Q: The target is an ABM domain-containing protein from Rhizobium: MSQSLVKITASLTAHPGKAEELRGLLLDMAPHCRAEPGNLRWDVWRDTEMPECYVLDELYRDAEATEAHRRTPHYQAYLAKVPALADRSALILEPVALEE

The starting nanobody, numbered sequentially, is: QVQLVESGGGSVQAGGSLRLSCVASGDTDSLNFYGWFRQAPGKEREGVAALFDDIGSTYYADSVKGRFTVSLDNAKNTVYLQMNSLKPEDTALYYCAALWQYSRGGRRHREKFYWGQGTQVTVSA

Predicted starting complex, target first:
């Protein structure tokens, strides 16, 4: 079961003058993402030195949950807005088992 | 890996129509979102319309709803923006963007946006 978990790490660097608008978009989106049945975590992090740089820490129970996320109205509205506000890239990741 | 080229911009009187085209080349099988964005003189870039190809849904900004239509011709790898009932406030440089999504084994692995260079639309009163 843990091998089916999916983490998404998204990096967003706001365009000049857009950091506050980007922050607002991400904070408005977070509760909707956290309410999705398959979401386990959706946290917003900011670079300690560069206030225009944000990282999203997302965790989903499986790949199907990430596909369900993409179908939500809040994701579609977000994706239609974010390119005007920031340079965004994302990594979709699986867990690596750690030795105990 | 992906290039996007816009065309179809030009000058038109208020109330007129234009059809913008954005041709994608390269790894086009990995594209599943297409968006049109615009930047008017002295204004910030804003989203206008988007098409989520794999879901079959569209999104429009309130200022263009009912006037603009986004569509995709997969055979030509071309996304269109049909702009009707144009207004002077629609004057802007229009950009195409696409989301590249690498998938292997039925799972998504990476995402990145690609941008075109823009095409100018000018609407005279």
């Amino acid at each position: 079961m843990s091998q089916s978990l999916v983490k998404i790490t998204a990096s967003l660097t706001a365009h000049p003058g857009k950091a506050e608008e980007l922050r607002g978009l991400l904070l408005d989106m977070a509760p909707h993402c956290r309410a999705e049945p398959g979401n386990l975590r959706w946290d917003v992090w900011r670079d300690t030195e560069m206030p225009e740089c944000y990282v999203l820490d997302e965790l989903y129970r499986d790949a199907e949950a990430t596909e369900a996320h993409r179908r939500t109205p809040h994701y579609q509205a977000y994706l239609a807005k974010v390119p005007a506000l920031a340079d965004r890239s994302a990594l979709i990741l699986e867990p690596v088992a750690l030795e105990e | 890996q992906v290039q996007l080229v816009e065309s179809g911009g030009g000058s038109v009187q208020a109330g007129g129509s234009l059809r913008l085209s954005c041709v994608a080349s390269g790894d086009t099988d990995s594209l599943n979102f297409y968006g049109w964005f615009r930047q008017a003189p002295g204004k910030e870039r804003e989203g206008v319309a988007a098409l989520f190809d794999d879901i079959g849904s569209t999104y429009y900004a309130d200022s263009v709803k009912g006037r603009f239509t986004v569509s995709l011709d997969n055979a030509k790898n071309t996304v269109y923006l049909q702009m009707n009932s144009l207004k002077p406030e629609d004057t802007a440089l229009y950009y195409c963007a696409a989301l590249w999504q690498y998938s292997r084994g039925g799972r998504r692995h990476r995402e990145k946006f690609y941008w075109g260079q823009g095409t100018q639309v000018t609407v005279s009163a």

A: Every structure and outcome here comes from prediction, with nothing measured in an assay.

Q: What comes of giving the binder glutamate in place of Asp54, threonine in place of Arg108 and leucine in place of Phe113?

A: The score is about level, so the starting design remains the baseline. Positions 54 and 108 lose their salt bridges to target Arg70 and Glu67, respectively. Leu113 trades packing on target Leu79 for a backbone hydrogen bond with Arg88.

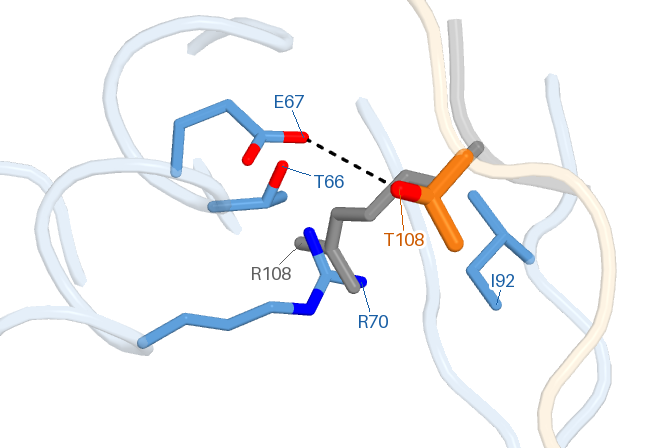
Threonine in place of Arg108 near target Glu67 and Arg70, with the old side chain gray, the new orange and the target's residues blue. Dashes in these pictures mark polar contacts in a single prediction; the text follows the consensus of the predictions, so the two can differ.

Q: And phenylalanine in place of Tyr59?

A: It is computed to be neutral and is not kept. Either ring rests on target Ala77 and Ala80, so the hydroxyl seems dispensable.

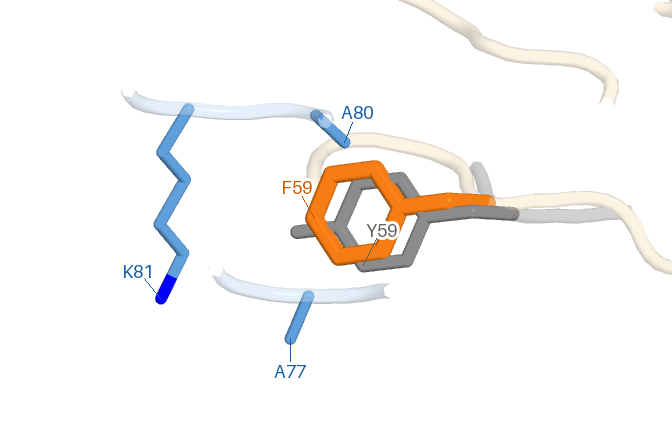
Phenylalanine in place of Tyr59, beside target Ala77 and Ala80.

Q: What about tyrosine in place of Phe52, leucine in place of Ser57 and asparagine in place of Glu111?

A: The calculation disfavors them and yields no reliable pose. In the baseline, Phe52 lies against target Gln76 and Leu79, Ser57 hydrogen-bonds to Gln76, and Glu111 forms a salt bridge with target Arg88. Disturbing any of these could be responsible.

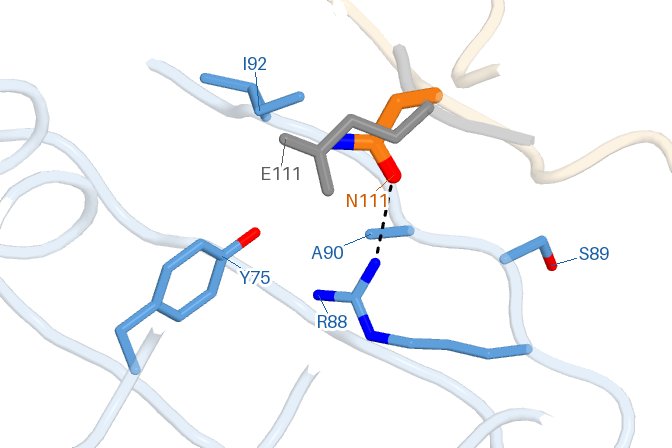
Asparagine in place of Glu111, near target Arg88 and Ala90.

Q: How does threonine in place of His109 fare?

A: It is favored by the calculation and becomes the baseline. Both residues make the same backbone hydrogen bond with target Ile92, so contacts do not explain the gain. Beta-branched threonine may better suit the extended shape needed alongside a target strand.

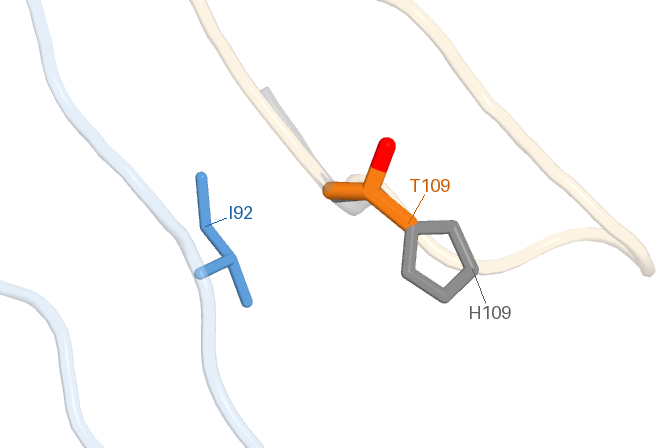
Threonine in place of His109, beside target Ile92.

Q: And leucine in place of Ile55, arginine in place of Tyr102 and proline in place of Arg108?

A: This set is superior by the score and is carried forward. Leu55 reaches target Arg71 as well as Gln76, while position 102 still has no stable contact. Pro108 settles against target Ile92, giving up a salt bridge with Glu67 but removing a positive charge beside Arg70. That target arginine now pairs with binder Glu111 instead of Asp54. Relief of repulsion may help, though no change is isolated.

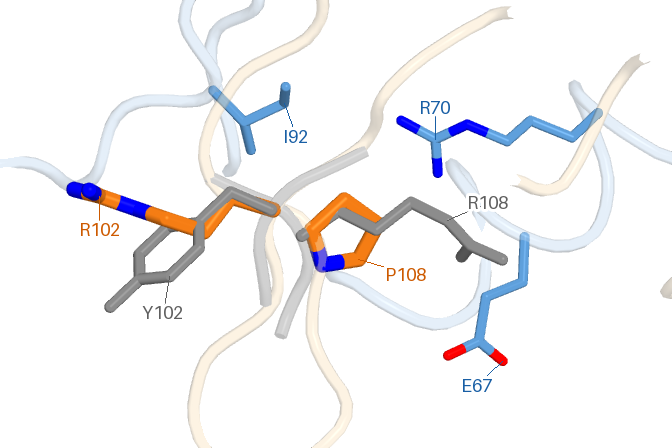
Proline in place of Arg108 and arginine in place of Tyr102, with target Glu67, Arg70 and Ile92.

Q: What of lysine in place of Arg107, glutamine in place of Glu111 and threonine in place of Lys112?

A: The calculation is indifferent, and the baseline stays. Gln111 loses both salt bridges but hydrogen-bonds to target Arg88 and keeps the backbone bond with Ala90. Binder Asp54 regains target Arg70, perhaps compensating.

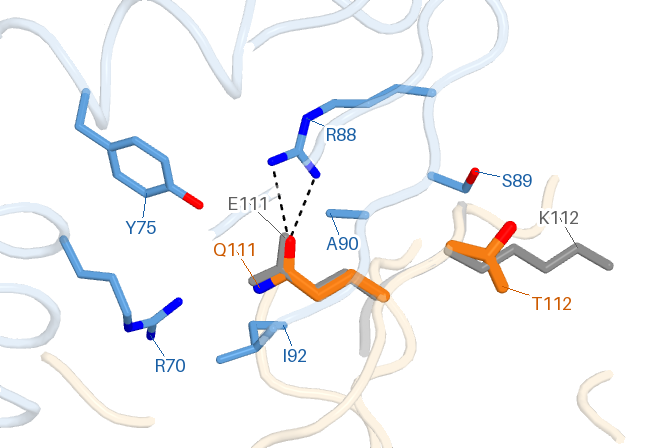
Glutamine in place of Glu111 and threonine in place of Lys112, near target Arg88, Ser89 and Ala90.

Q: Suppose the binder has isoleucine in place of Phe52, isoleucine in place of Leu55 and tyrosine in place of Phe113?

A: That is computed to be very unfavorable, with no dependable placement. Both phenylalanines contact target Leu79 in the baseline, so removing one ring and adding a hydroxyl to the other may spoil a hydrophobic patch.

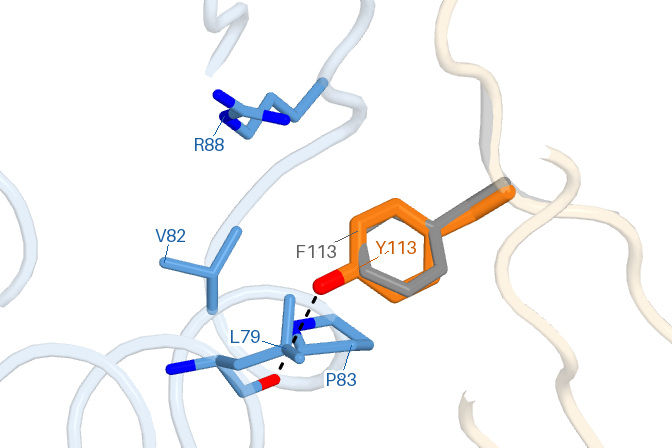
Tyrosine in place of Phe113, near target Leu79, Pro83 and Arg88.

Q: How about lysine in place of Arg104, lysine in place of Arg110 and aspartate in place of Glu111?

A: They are inferior by the score. Position 104 has no regular partner either way, and Lys110 still meets target Leu91. The shorter Asp111 keeps the salt bridge to target Arg88 but loses the one to Arg70 and the packing on Ala90 and Ile92, suggesting that reach matters alongside charge.

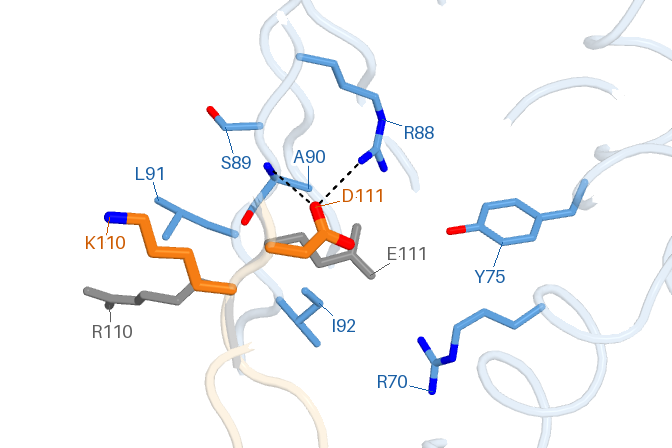
Aspartate in place of Glu111 and lysine in place of Arg110, along target Arg88 through Ile92.

Q: And arginine in place of Tyr59, valine in place of Thr109 and tyrosine in place of Glu111?

A: The calculation strongly disfavors this round, and the pose is too uncertain to read. A bulky ring at 111 may fit poorly against the target strand, or charged Arg59 may be ill suited to target Ala80.

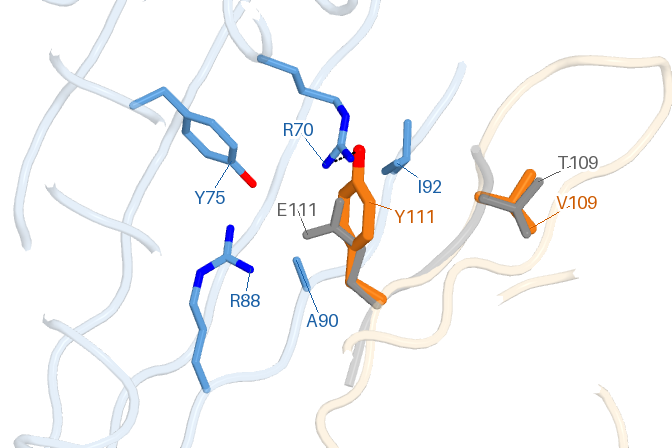
Tyrosine in place of Glu111 and valine in place of Thr109, near target Arg88, Ala90 and Ile92.

Q: What follows from phenylalanine in place of Asp29, lysine in place of Arg107 and threonine in place of Lys112?

A: They are computed to be favorable, and all join the baseline. The contacts offer no clear reason: Phe29 and Lys107 have no lasting ones, and Thr112 only grazes target Arg88 and Ser89. The same lysine and threonine appear in the neutral round with Gln111, so either Phe29 or keeping Glu111 could make the difference.

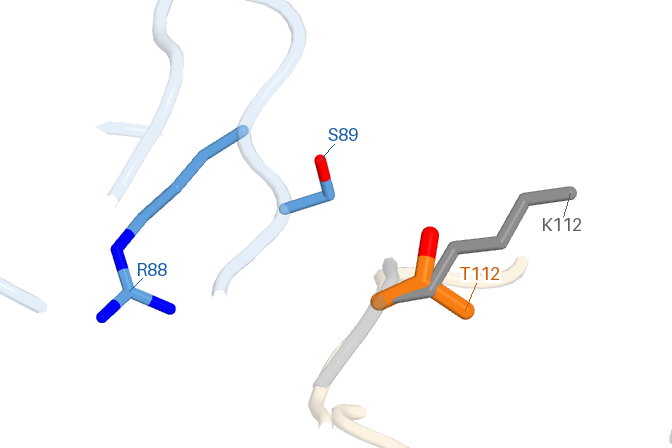
Threonine in place of Lys112, beside target Arg88 and Ser89.

Q: What about tryptophan in place of Asp53, isoleucine in place of Ser103 and glutamine in place of Glu111?

A: By the score, the result is inferior. Positions 53 and 103 make no consistent contact before or after, and Gln111 reduces the salt bridge with target Arg88 to a hydrogen bond. Since glutamine is tolerated in an earlier combination, it cannot simply take the blame.

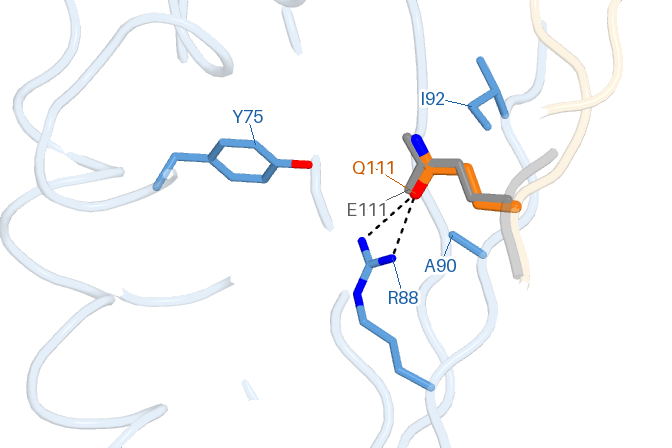
Glutamine in place of Glu111, near target Arg88, Ala90 and Ile92.

Q: And methionine in place of Phe52, aspartate in place of Glu111 and lysine in place of Thr112?

A: These are heavily disfavored by the calculation. Lys112 gains packing on target Ser89, but Met52 loses target Leu79 and Asp111 loses target Ile92. Those missing hydrophobic contacts may account for the drop.

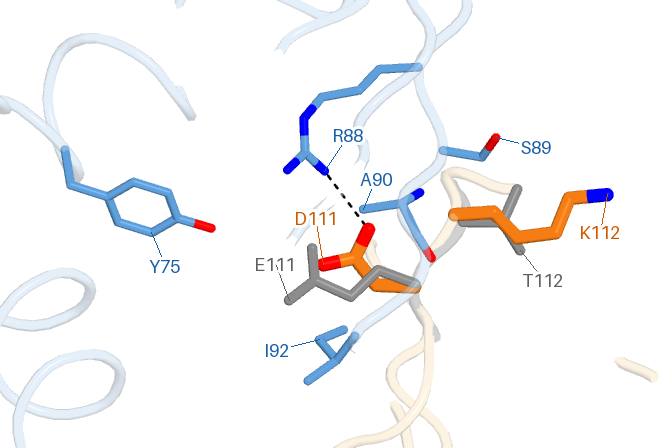
Aspartate in place of Glu111 and lysine in place of Thr112, near target Arg88, Ser89 and Ile92.

Q: How does methionine in place of Glu111 do alone?

A: It is far inferior by the score, and no trustworthy pose emerges. This isolates position 111. Glutamate, aspartate and glutamine all offer target Arg88 a polar partner, a role methionine probably cannot fill.

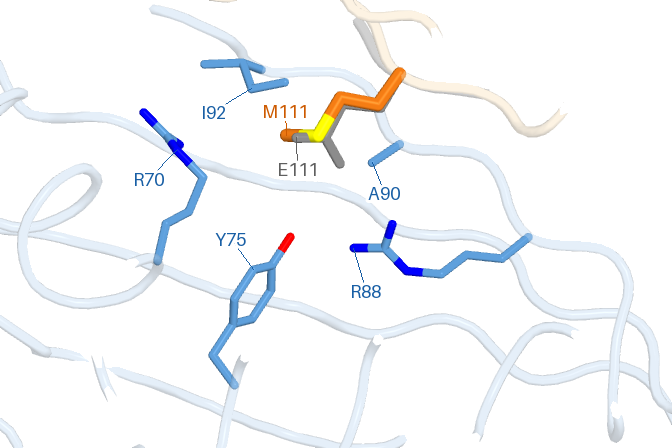
Methionine in place of Glu111, near target Arg70, Tyr75 and Arg88.

Q: What of asparagine in place of Phe52, asparagine in place of Ser57 and isoleucine in place of Leu99?

A: The combination is computed to be highly unfavorable, leaving the binder's position unresolved. Binder Leu99 only brushes the target in the baseline. Small, polar Asn52 would likely cover target Leu79 poorly, although the effects cannot be separated.

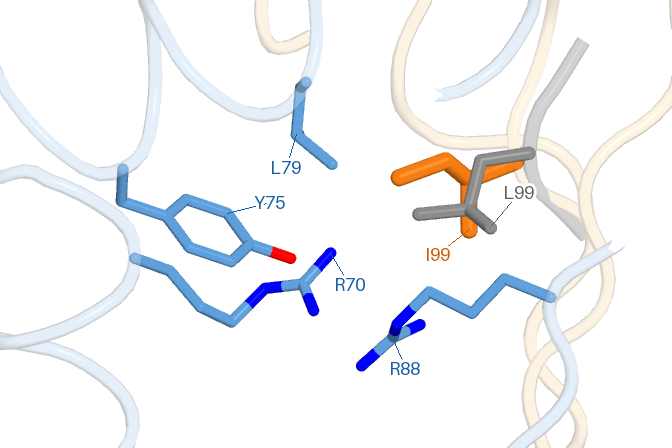
Isoleucine in place of Leu99, near target Tyr75, Leu79 and Arg88.

Q: And arginine in place of Phe52, tyrosine in place of Asp54 and phenylalanine in place of Leu55?

A: The calculation disfavors them by a wide margin, with no credible pose. Adding a positive charge and removing a negative one may be costly in a loop facing target Arg70 and Arg71, as may losing the ring at 52.

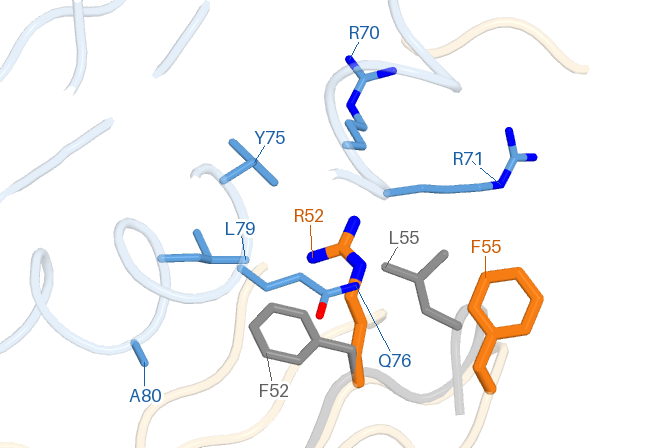
Arginine in place of Phe52 and phenylalanine in place of Leu55, near target Arg70, Arg71, Gln76 and Leu79.

Q: How about leucine in place of Ala50, glutamine in place of Ser57 and methionine in place of Arg110?

A: This round is much inferior by the score, and its contacts cannot be assigned. Larger residues at 50 and 57 might crowd target Ala80 and Gln76, while Met110 might alter the packing on target Leu91.

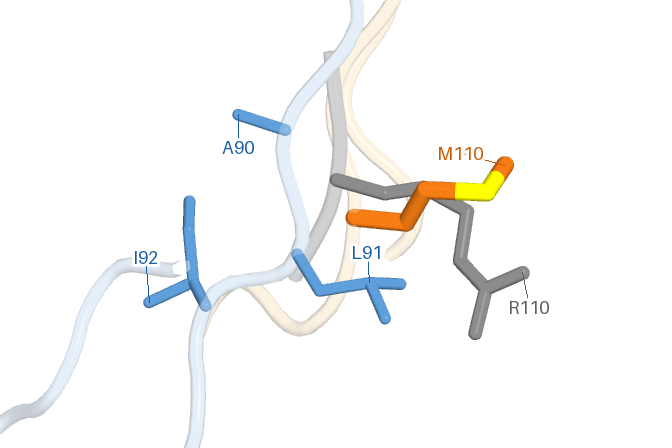
Methionine in place of Arg110, beside target Ala90, Leu91 and Ile92.

Q: What does tyrosine in place of Asp54 do by itself?

A: It is neither favored nor disfavored, so Asp54 stays. Tyrosine replaces the salt bridge to target Arg70 with packing and a hydrogen bond to that residue's backbone. The earlier loss involving Tyr54 therefore probably depends on the changes at 52 or 55.

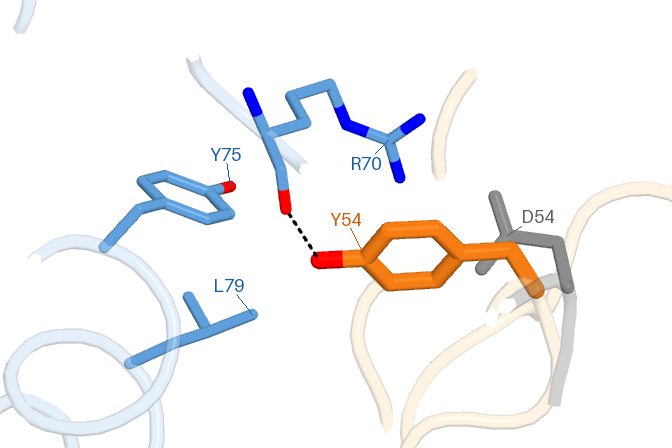
Tyrosine in place of Asp54, near target Arg70, Tyr75 and Leu79.

Q: Which design is best overall?

A: The calculation favors this one: QVQLVESGGGSVQAGGSLRLSCVASGDTFSLNFYGWFRQAPGKEREGVAALFDDLGSTYYADSVKGRFTVSLDNAKNTVYLQMNSLKPEDTALYYCAALWQRSRGGKPTRETFYWGQGTQVTVSA

It carries Phe29, Leu55, Arg102, Lys107, Pro108, Thr109 and Thr112. It is far superior to the start by the score, and its interface is predicted with moderate confidence.

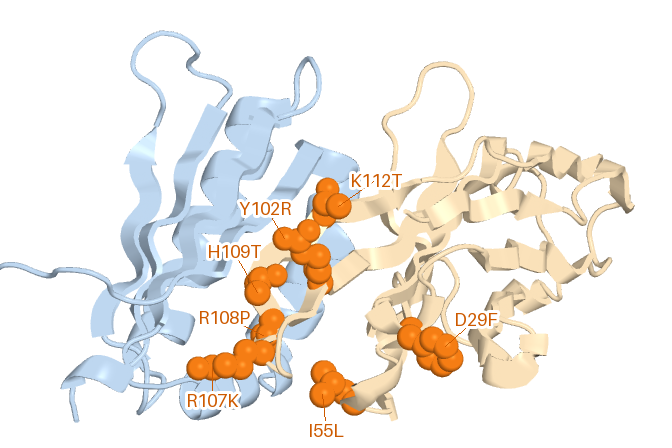
The whole final complex, with the target pale blue, the binder pale orange and side chains that differ from the start as orange spheres.

Q: What does this target want from a binder?

A: Along the target strand, the predictions favor backbone pairing from binder positions 109 and 111 to Ile92 and Ala90. Threonine is preferred to histidine at 109, and glutamate at 111 supplies both charge for target Arg88 and reach to Ile92.

Over the target helices, they favor aromatic cover of Leu79, Ala80 and Pro83, provided by binder Phe33, Phe37, Phe52, Tyr59, Phe113 and Trp115, with small, polar Ser57 meeting target Gln76. Binder position 54 tolerates tyrosine, and 59 tolerates phenylalanine.

The predictions argue most directly against nonpolar methionine at 111. Shortening Glu111, replacing Phe52 and enlarging Ser57 are also consistently disfavored, though only ever in combination with other changes.